Editing a minibinder against a bacterial isochorismatase

The target is a bacterial isochorismatase, with this sequence: MTKALLVIDVQNDYFSGGAFPLWNPEATLERVEHAIGQAKAKDIPVILIQHLAPRGAAPFFEEGSAGAEIHPRILSAAPGAPVVQKTYADSFVKTTLEETLEKLSVKELLVCGMMTHNCVTHTSISKSAEKYGVTVLADACTTVTELLHQLALHALSPRVRLAPTTEVL

The starting binder has this sequence: SRERLYYILFPGYEDDQKEVFRDIIDELFERAEDEDFDKEDYKETIHDIIDEHLEDEDQKEYLKIFLDFIIDNFEEFKKEHIE

The predicted pose of the binder on its target:
Amino acid sequence: MTKALLVIDVQNDYFSGGAFPLWNPEATLERVEHAIGQAKAKDIPVILIQHLAPRGAAPFFEEGSAGAEIHPRILSAAPGAPVVQKTYADSFVKTTLEETLEKLSVKELLVCGMMTHNCVTHTSISKSAEKYGVTVLADACTTVTELLHQLALHALSPRVRLAPTTEVL
Amino acid sequence: SRERLYYILFPGYEDDQKEVFRDIIDELFERAEDEDFDKEDYKETIHDIIDEHLEDEDQKEYLKIFLDFIIDNFEEFKKEHIE
């Protein structure tokens, strides 16, 4: 019954002009903004996940850089949303995510964001996610290519629910 | 390049795991054009490798399905990510 929307890694480096632009990032941003709007209208808490790479550890999301900042349109859509910072693909590893979800009495996770085959996947199939019902918002995720996105969704499908945003929000 | 592909495919894994998974993709590049290449036999080999190098059953299942699809669609996958 109690749901939360996780918005994973919608950060500047994944967009045009960033260090690691993805496939369809602007269209995905619009889908994520819509999901946030729907969640807020239904009093579903929104939690933003921000990936920070230690200096020199990855070609993007370097801690302290403009590229690592959450996209300004996401911040505007979810003012006051808690931000959980992570360094691993799995958003539960060494973060405050589980604590945040427990304080909100969450039982179901709606997951969107970037990248479909990486942080979205590793969070959704995390051992720590087993106690939640997990639905990935298939139309509000993206990665490097359409093929890789669809492949990741297929590989996720035995373990998590995949749904378009409109079906669950 | 192959280095970019490896980075794209396996960013969430440990360095020693990435090295093993890179070898899987390298062998696929070596063997995919070979007429006697048995994709199904290679999938079995890969599944054993995954079982050896990952601990979590959900992660194993995901990666097995993921790599099986890459093997089955390797020419298209190369076209999209290499060249």
């Amino acid at each position: 019954m109690t749901k939360a929307l996780l918005v994973i890694d919608v950060q500047n480096d994944y967009f045009s002009g960033g260090a690691f632009p993805l496939w369809n990032p602007e269209a995905t941003l619009e889908r994520v903004e819509h999901a946030i709007g729907q969640a807020k209208a239904k009093d579903i808490p929104v939690i933003l996940i921000q990936h920070l790479a230690p200096r020199g550890a990855a070609p993007f999301f370097e801690e302290g850089s403009a590229g690592a900042e959450i996209h300004p349109r996401i911040l505007s859509a979810a003012p006051g949303a808690p931000v959980v910072q992570k360094t691993y693909a799995d958003s539960f590893v060494k973060t405050t995510l589980e604590e945040t979800l427990e304080k909100l009495s969450v039982k179901e996770l709606l997951v969107c964001g970037m990248m479909t085959h990486n942080c979205v996947t590793h969070t959704s199939i995390s051992k720590s996610a087993e106690k939640y019902g997990v639905t990935v918002l298939a139309d509000a995720c993206t990665t490097v290519t359409e093929l890789l996105h669809q492949l990741a969704l297929h590989a996720l499908s035995p373990r998590v629910r995949l749904a378009p945003t409109t079906e669950v929000l | 390049s192959r280095e970019r592909l490896y980075y794209i495919l396996f960013p969430g894994y440990e360095d020693d795991q990435k090295e093993v998974f890179r070898d899987i993709i390298d062998e696929l590049f070596e063997r995919a054009e070979d007429e006697d290449f048995d994709k199904e036999d290679y999938k079995e080999t890969i599944h054993d490798i995954i079982d050896e190098h990952l601990e979590d059953e959900d992660q194993k299942e995901y990666l097995k399905i993921f790599l099986d699809f890459i093997i089955d669609n390797f020419e298209e996958f190369k076209k999209e990510h290499i060249e």

All structures and effects described here come from a computational model and, however plausible, have not been checked by experiment.

1. We begin with F66L. The binder's Phe66, in helix 4, rests against the target's Leu148 and Leu151. The edit is predicted to destabilize the complex, so we keep the starting design as the parent sequence. Leu66 reaches only Leu151, probably because it is too small to cover this hydrophobic patch.

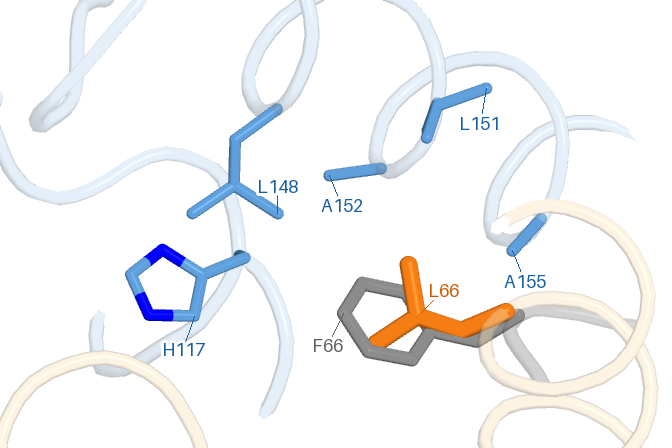
F66L near the target's Leu148 and Leu151, with the old side chain in gray, the new one in orange and target residues in blue. Here and below, any dashes link polar atoms that lie close in one sampled model; a bond that most other predictions lack is treated as absent in the text.

2. Y13Q changes a binder loop residue that lies against the target's His122. This design is predicted to stabilize the complex and becomes the parent sequence. Gln13 only brushes the target's Tyr88, Ala89, Asn118 and His122, but the binder's Tyr7 and Ile8 gain contacts with the target's Ala57, Ala58 and Phe20. Removing the bulky ring may let helix 1 settle better.

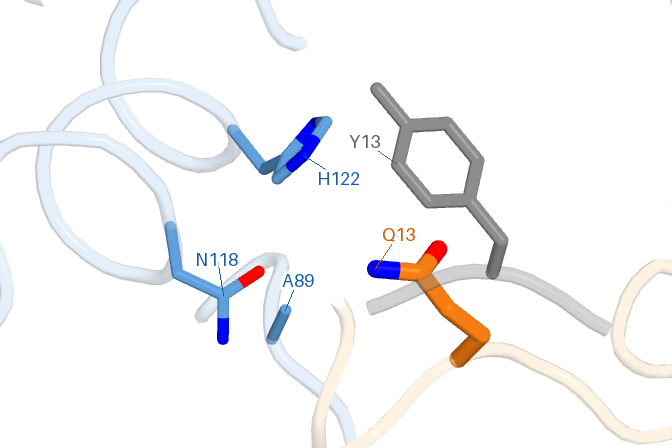
Y13Q beside the target's Ala89, Asn118 and His122.

3. In the same loop, P11F replaces a proline that touches the target's Phe60, Met115 and Asn118. Predicted stability stays about level, and the edit is not kept. Phe11 preserves a backbone hydrogen bond to Asn118 and meets the target's His51, Ala58, Phe60 and Phe61. The binder's Tyr7 and Leu9 lose contacts, however, which may cancel the gain.

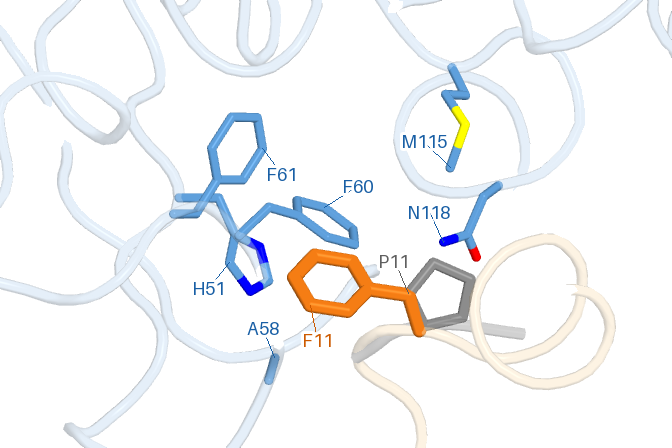
P11F among the target's His51, Ala58, Phe60, Phe61, Met115 and Asn118.

4. Now consider Y7N. In helix 1, the binder's Tyr7 lies across the target's Phe20, Ala58, Pro59 and Phe60 and hydrogen-bonds to the backbone of Ala57. The model predicts little change, and the parent sequence stands. Asn7 retains only Phe20 and Pro59, so the ring's additional contacts seem dispensable here.

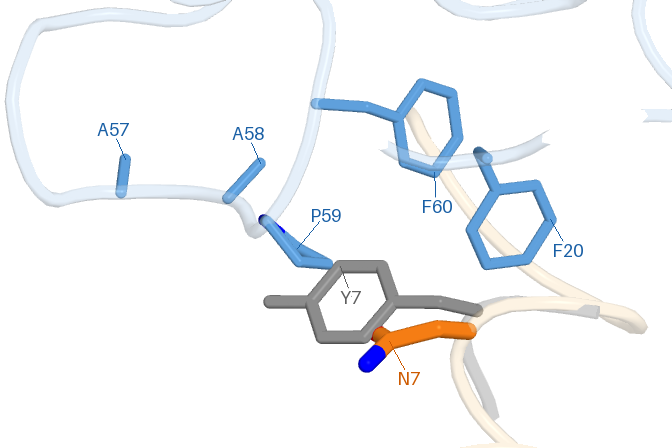
Y7N beside the target's Phe20 and the stretch from Ala57 to Phe60.

5. D58Y removes an aspartate in helix 4 that forms a salt bridge with the target's Arg159 but also sits near its negatively charged Glu130. The complex is predicted to be about as stable as before, so we leave this edit behind. Tyr58 contacts both residues and hydrogen-bonds to Arg159. Losing an attraction and a repulsion together may be an even trade.

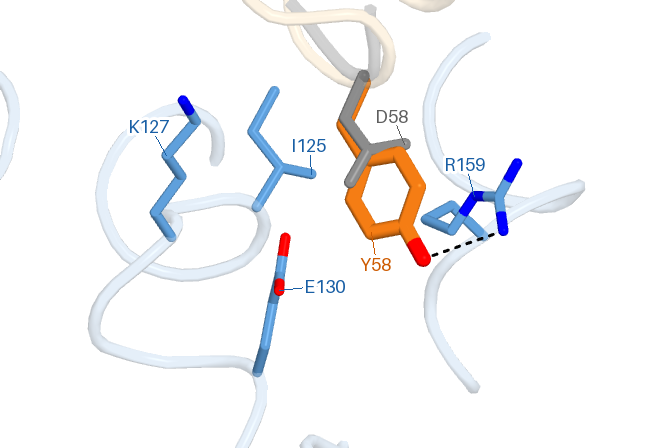
D58Y near the target's Glu130 and Arg159.

6. The binder's Glu61 also forms a salt bridge with the target's Arg159, and E61N removes that charge. No real shift in stability is predicted, and the parent sequence remains. Asn61 has no lasting contact with the target. Perhaps the bridge adds little while the binder's Asp58 is available to the same arginine.

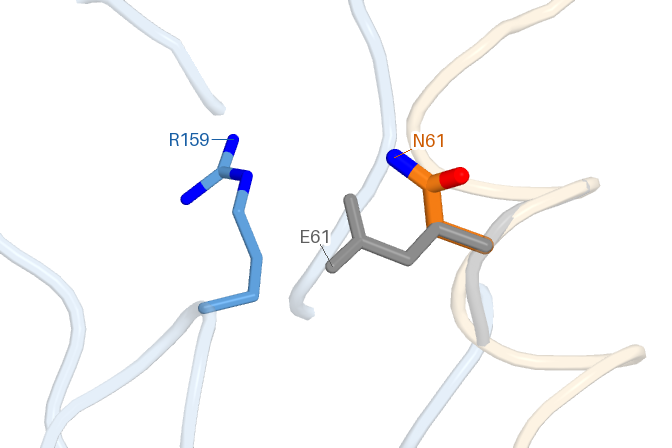
E61N near the target's Arg159.

7. Back in the binder's loop, E14M replaces a glutamate that leans on the target's Tyr88. The predicted effect is neutral, and the edit is dropped. Met14 keeps Tyr88 and adds the target's Val93, which suggests that a long, flexible side chain can serve here with or without a charge.

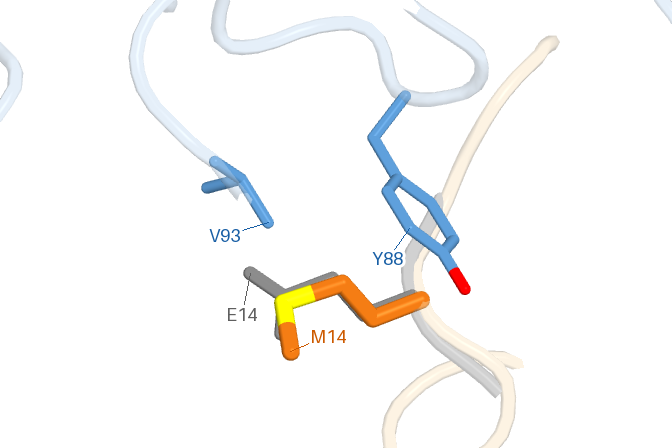
E14M beside the target's Tyr88 and Val93.

8. E76A shortens a helix 4 residue that rests on the target's Leu147. This design is predicted to match the parent sequence, which we retain. Ala76 hardly reaches Leu147, so the original contact probably contributes little.

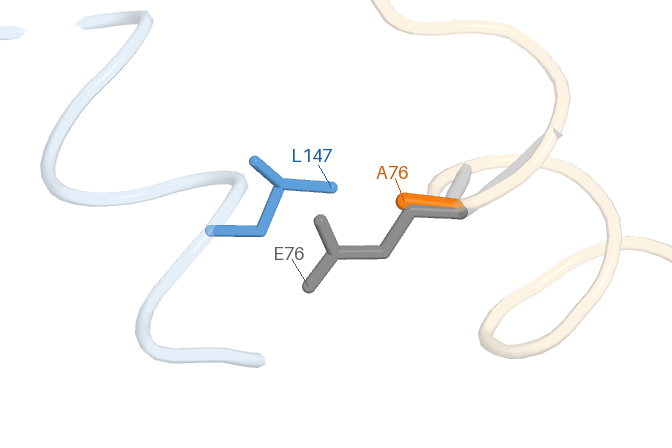
E76A near the target's Leu147.

9. Next comes Q13N+E80Q. The binder's Gln13 grazes the target's Tyr88, Ala89, Asn118 and His122, while its Glu80 hydrogen-bonds to the target's Thr145. Together the edits are predicted to destabilize the complex strongly, and neither is kept. Asn13 makes no consistent contact, and Gln80 exchanges the hydrogen bond for contact with the target's Leu147. Helix 1 also loses contacts, and we cannot divide the cost between the edits.

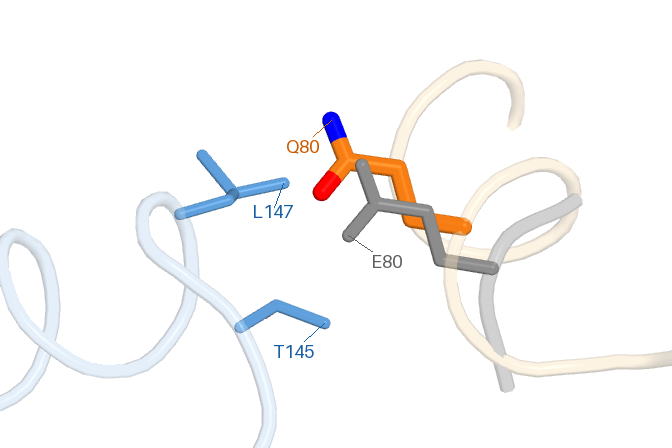
E80Q beside the target's Thr145 and Leu147.

10. F69W+F77Y enlarges two rings in helix 4. The binder's Phe69 sits on the target's Leu151, His154 and Ala155, and its Phe77 skims the target's Leu147. The model predicts a large destabilization, so the parent sequence holds. Trp69 gains a hydrogen bond to His154 but loses Ala155, and Tyr77 has no stable contact. Bigger, more polar rings may fit poorly, though either edit could be responsible.

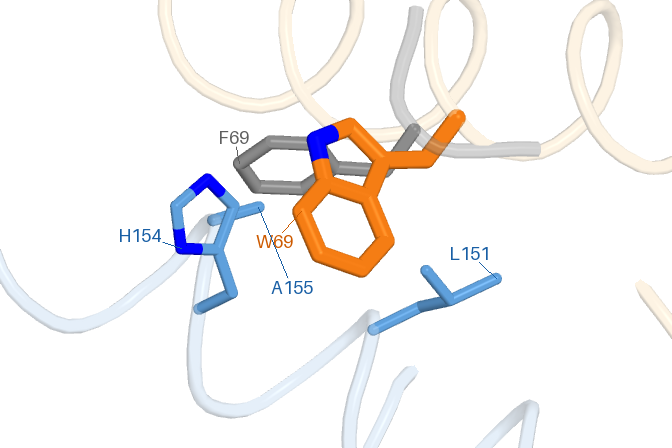
F69W against the target's Leu151, His154 and Ala155.

11. Take F66N+F69Y. In the parent sequence, the binder's Phe66 touches the target's His117, Leu148, Leu151 and Ala152, and its Phe69 covers Leu151, His154 and Ala155. This pair is predicted to destabilize the complex severely and is discarded. The model cannot place the binder reliably, so we have no new contacts to read. Putting two polar groups against a largely hydrophobic surface is a plausible cause.

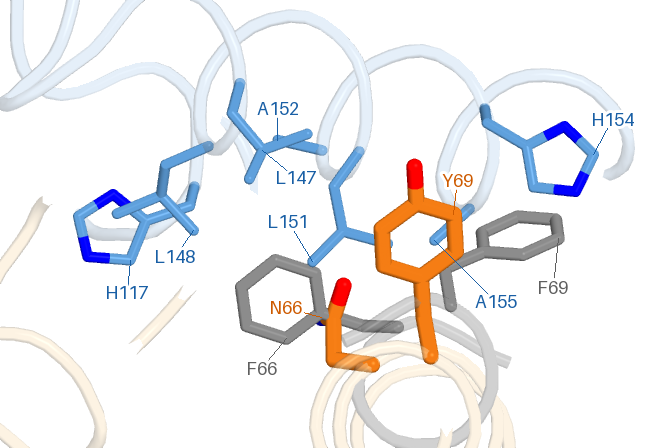
F66N+F69Y with the target's His117, Leu148, Leu151, Ala152, His154 and Ala155.

12. R4L+L9H alters helix 1. The binder's Arg4 just reaches the target's Phe20, while its Leu9 touches Leu148 and makes a backbone hydrogen bond to His117 on the target. Predicted stability falls sharply, and we set the design aside. Leu4 contacts the target's Phe20 and Val144, but His9 loses both of the leucine's interactions and only grazes the target's Asn118 and His122. That loss may be the cause, although neither edit is tested alone.

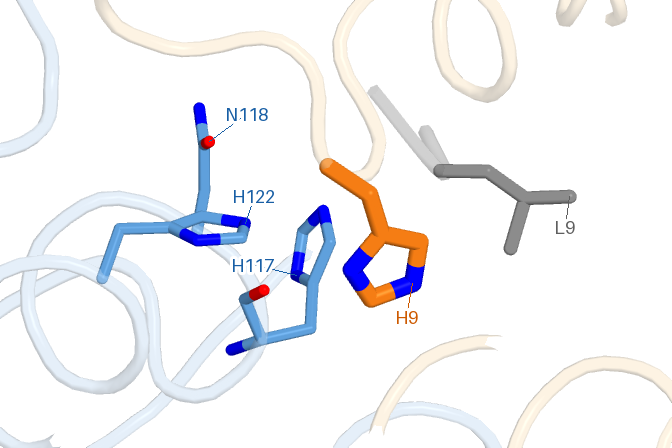
L9H near the target's His117, Asn118 and His122, with the old binder laid onto the new pose.

13. Q13E adds a negative charge where the binder's Gln13 lightly touches the target's Tyr88, Ala89, Asn118 and His122. The edit is predicted to destabilize the complex greatly and is not adopted. Glu13 retains only a faint contact with His122, and helix 1 loses the target's Ala57, Ala58 and Phe20. Since the two side chains are nearly the same size, the charge or the loss of the amide's hydrogen-bond donor is the likely reason.

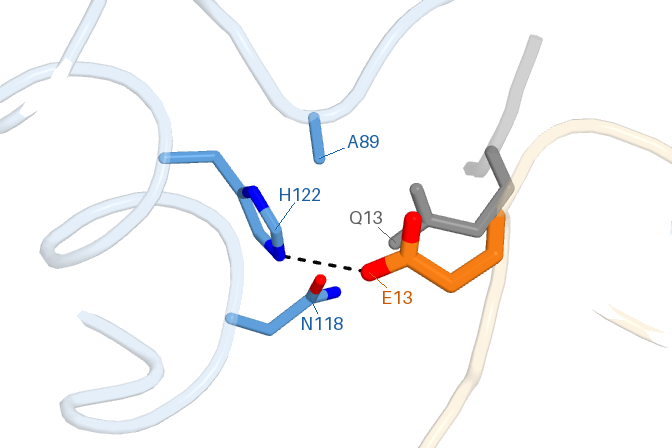
Q13E beside the target's Ala89, Asn118 and His122.

14. With E14F, a ring replaces the binder glutamate that rests on the target's Tyr88. A less stable complex is predicted, so the parent sequence stays. Phe14 contacts the target's His122 instead, and the binder's Gln13 gains contacts while helix 1 loses some. Unlike methionine, the rigid ring seems to shift how the loop sits.

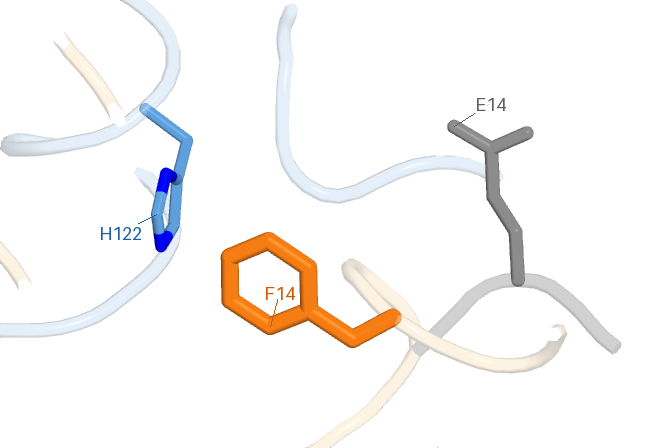
E14F near the target's His122, with the old binder laid onto the new pose.

15. D58N+F66Y changes the binder's Asp58, paired with the target's Arg159 near Glu130, and its Phe66, which meets the target's His117, Leu148, Leu151 and Ala152. The design is predicted to destabilize the complex, and we pass over it. Asn58 hydrogen-bonds to the target's Glu130, Arg159 and Ile125 backbone, while Tyr66 keeps only the two leucines. Position 58 tolerated tyrosine, so I suspect the added hydroxyl at 66, but this pair cannot settle the question.

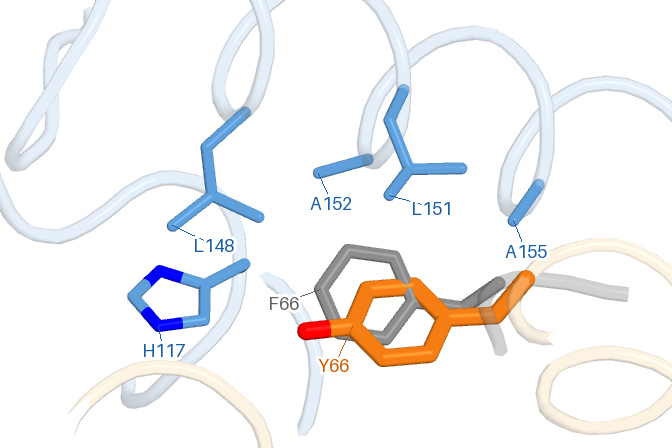
F66Y among the target's His117, Leu148, Leu151 and Ala152.

16. In L9H+F69Y, the binder's Leu9 starts out touching the target's His117 and Leu148, and its Phe69 touches Leu151, His154 and Ala155. The prediction is a much less stable complex, leaving the parent sequence in place. His9 again only skims the target's Asn118 and His122, and Tyr69 gives up Ala155 while hydrogen-bonding to His154. Both edits add polarity at hydrophobic contacts, and either could be costly.

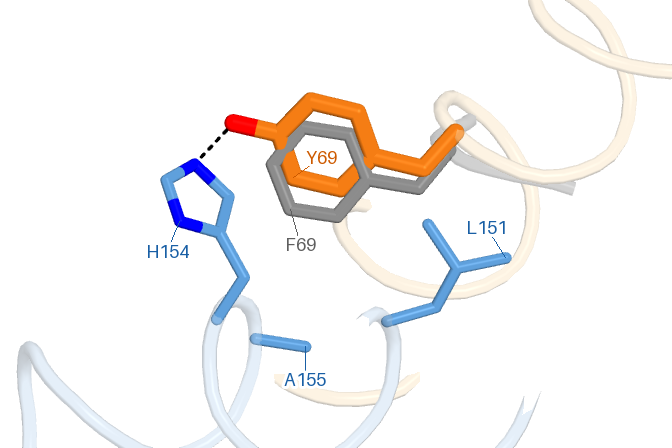
F69Y against the target's Leu151, His154 and Ala155.

17. E14S+F77Y changes the binder's Glu14, which lies on the target's Tyr88, and its Phe77, which brushes the target's Leu147. These edits are predicted to destabilize the complex substantially and are not carried forward. Ser14 still touches Tyr88, and Tyr77 now meets the target's Leu148. Although the binder's Tyr7 loses some contacts, the changes do not readily explain so large an effect.

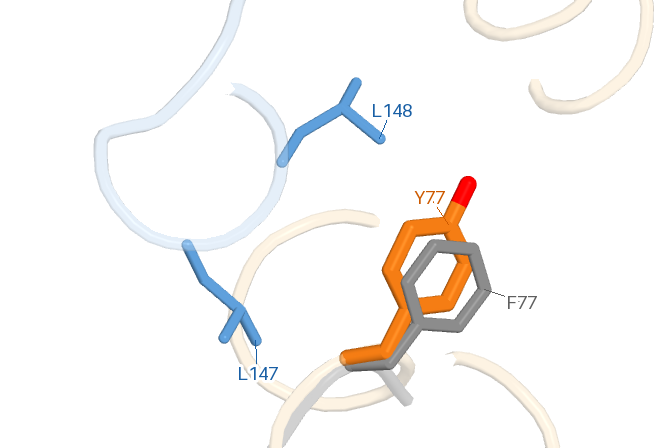
F77Y near the target's Leu147 and Leu148.

18. P11F+F69L replaces the binder's Pro11, against the target's Phe60, Met115 and Asn118, and its Phe69, against Leu151, His154 and Ala155. The combination is predicted to stabilize the complex, and both edits enter the parent sequence. Phe11 again meets the target's His51, Ala58, Phe60 and Phe61, while Leu69 holds Leu151 and His154. Because P11F alone is neutral, the gain appears to need Leu69, on its own or together with Phe11. A smaller nonpolar side chain may let helix 4 sit more comfortably.

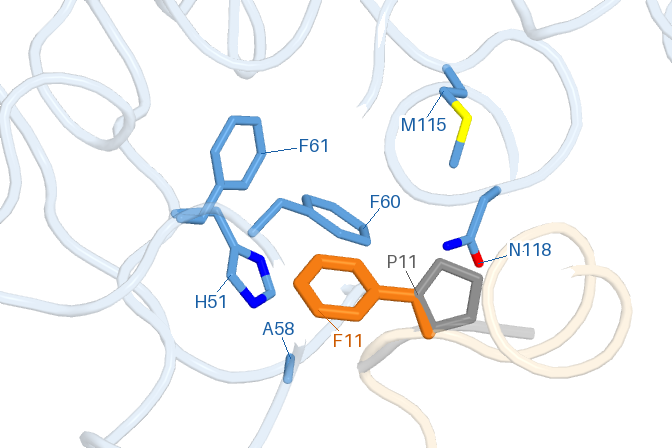
P11F among the target's His51, Ala58, Phe60, Phe61, Met115 and Asn118.

The best design overall carries Y13Q+P11F+F69L and is predicted to form a more stable complex than the starting binder, with a confidently modelled interface. Here is its sequence: SRERLYYILFFGQEDDQKEVFRDIIDELFERAEDEDFDKEDYKETIHDIIDEHLEDEDQKEYLKIFLDLIIDNFEEFKKEHIE

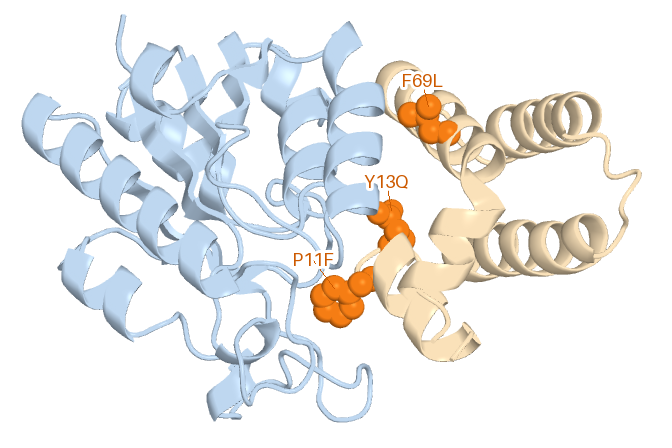
The whole final complex, with the target in pale blue, the binder in pale orange and the side chains that differ from the start as orange spheres.

So what does this target want? The predictions favor a hydrophobic face on binder helix 4, with phenylalanine at 66 against the target's His117, Leu148 and Ala152, and leucine at 69 against Leu151 and His154. The binder's Tyr62, which is never edited, spans the target's Thr121, His122, Ile125, Ala155 and Leu156.

On the other part of the interface, the binder's Ile8 and Phe11 make backbone hydrogen bonds to the target's His117 and Asn118. The ring at 11 lies among the target's aromatic residues, though it helps only in the design that also has Leu69. Binder position 13 favors neutral glutamine, which ends up hydrogen-bonded to the target's His122, and position 14 accepts glutamate or methionine. Binder positions 7, 58, 61 and 76 each tolerate the single edit tried.

The predictions argue against leucine at binder position 66, a negative charge at 13 and phenylalanine at 14. They also discourage polar replacements at 9, 66, 69 and 77 and asparagine at 13, although that evidence comes only from paired edits. Extra hydrogen bonds or contacts do not, by themselves, ensure a more stable predicted complex.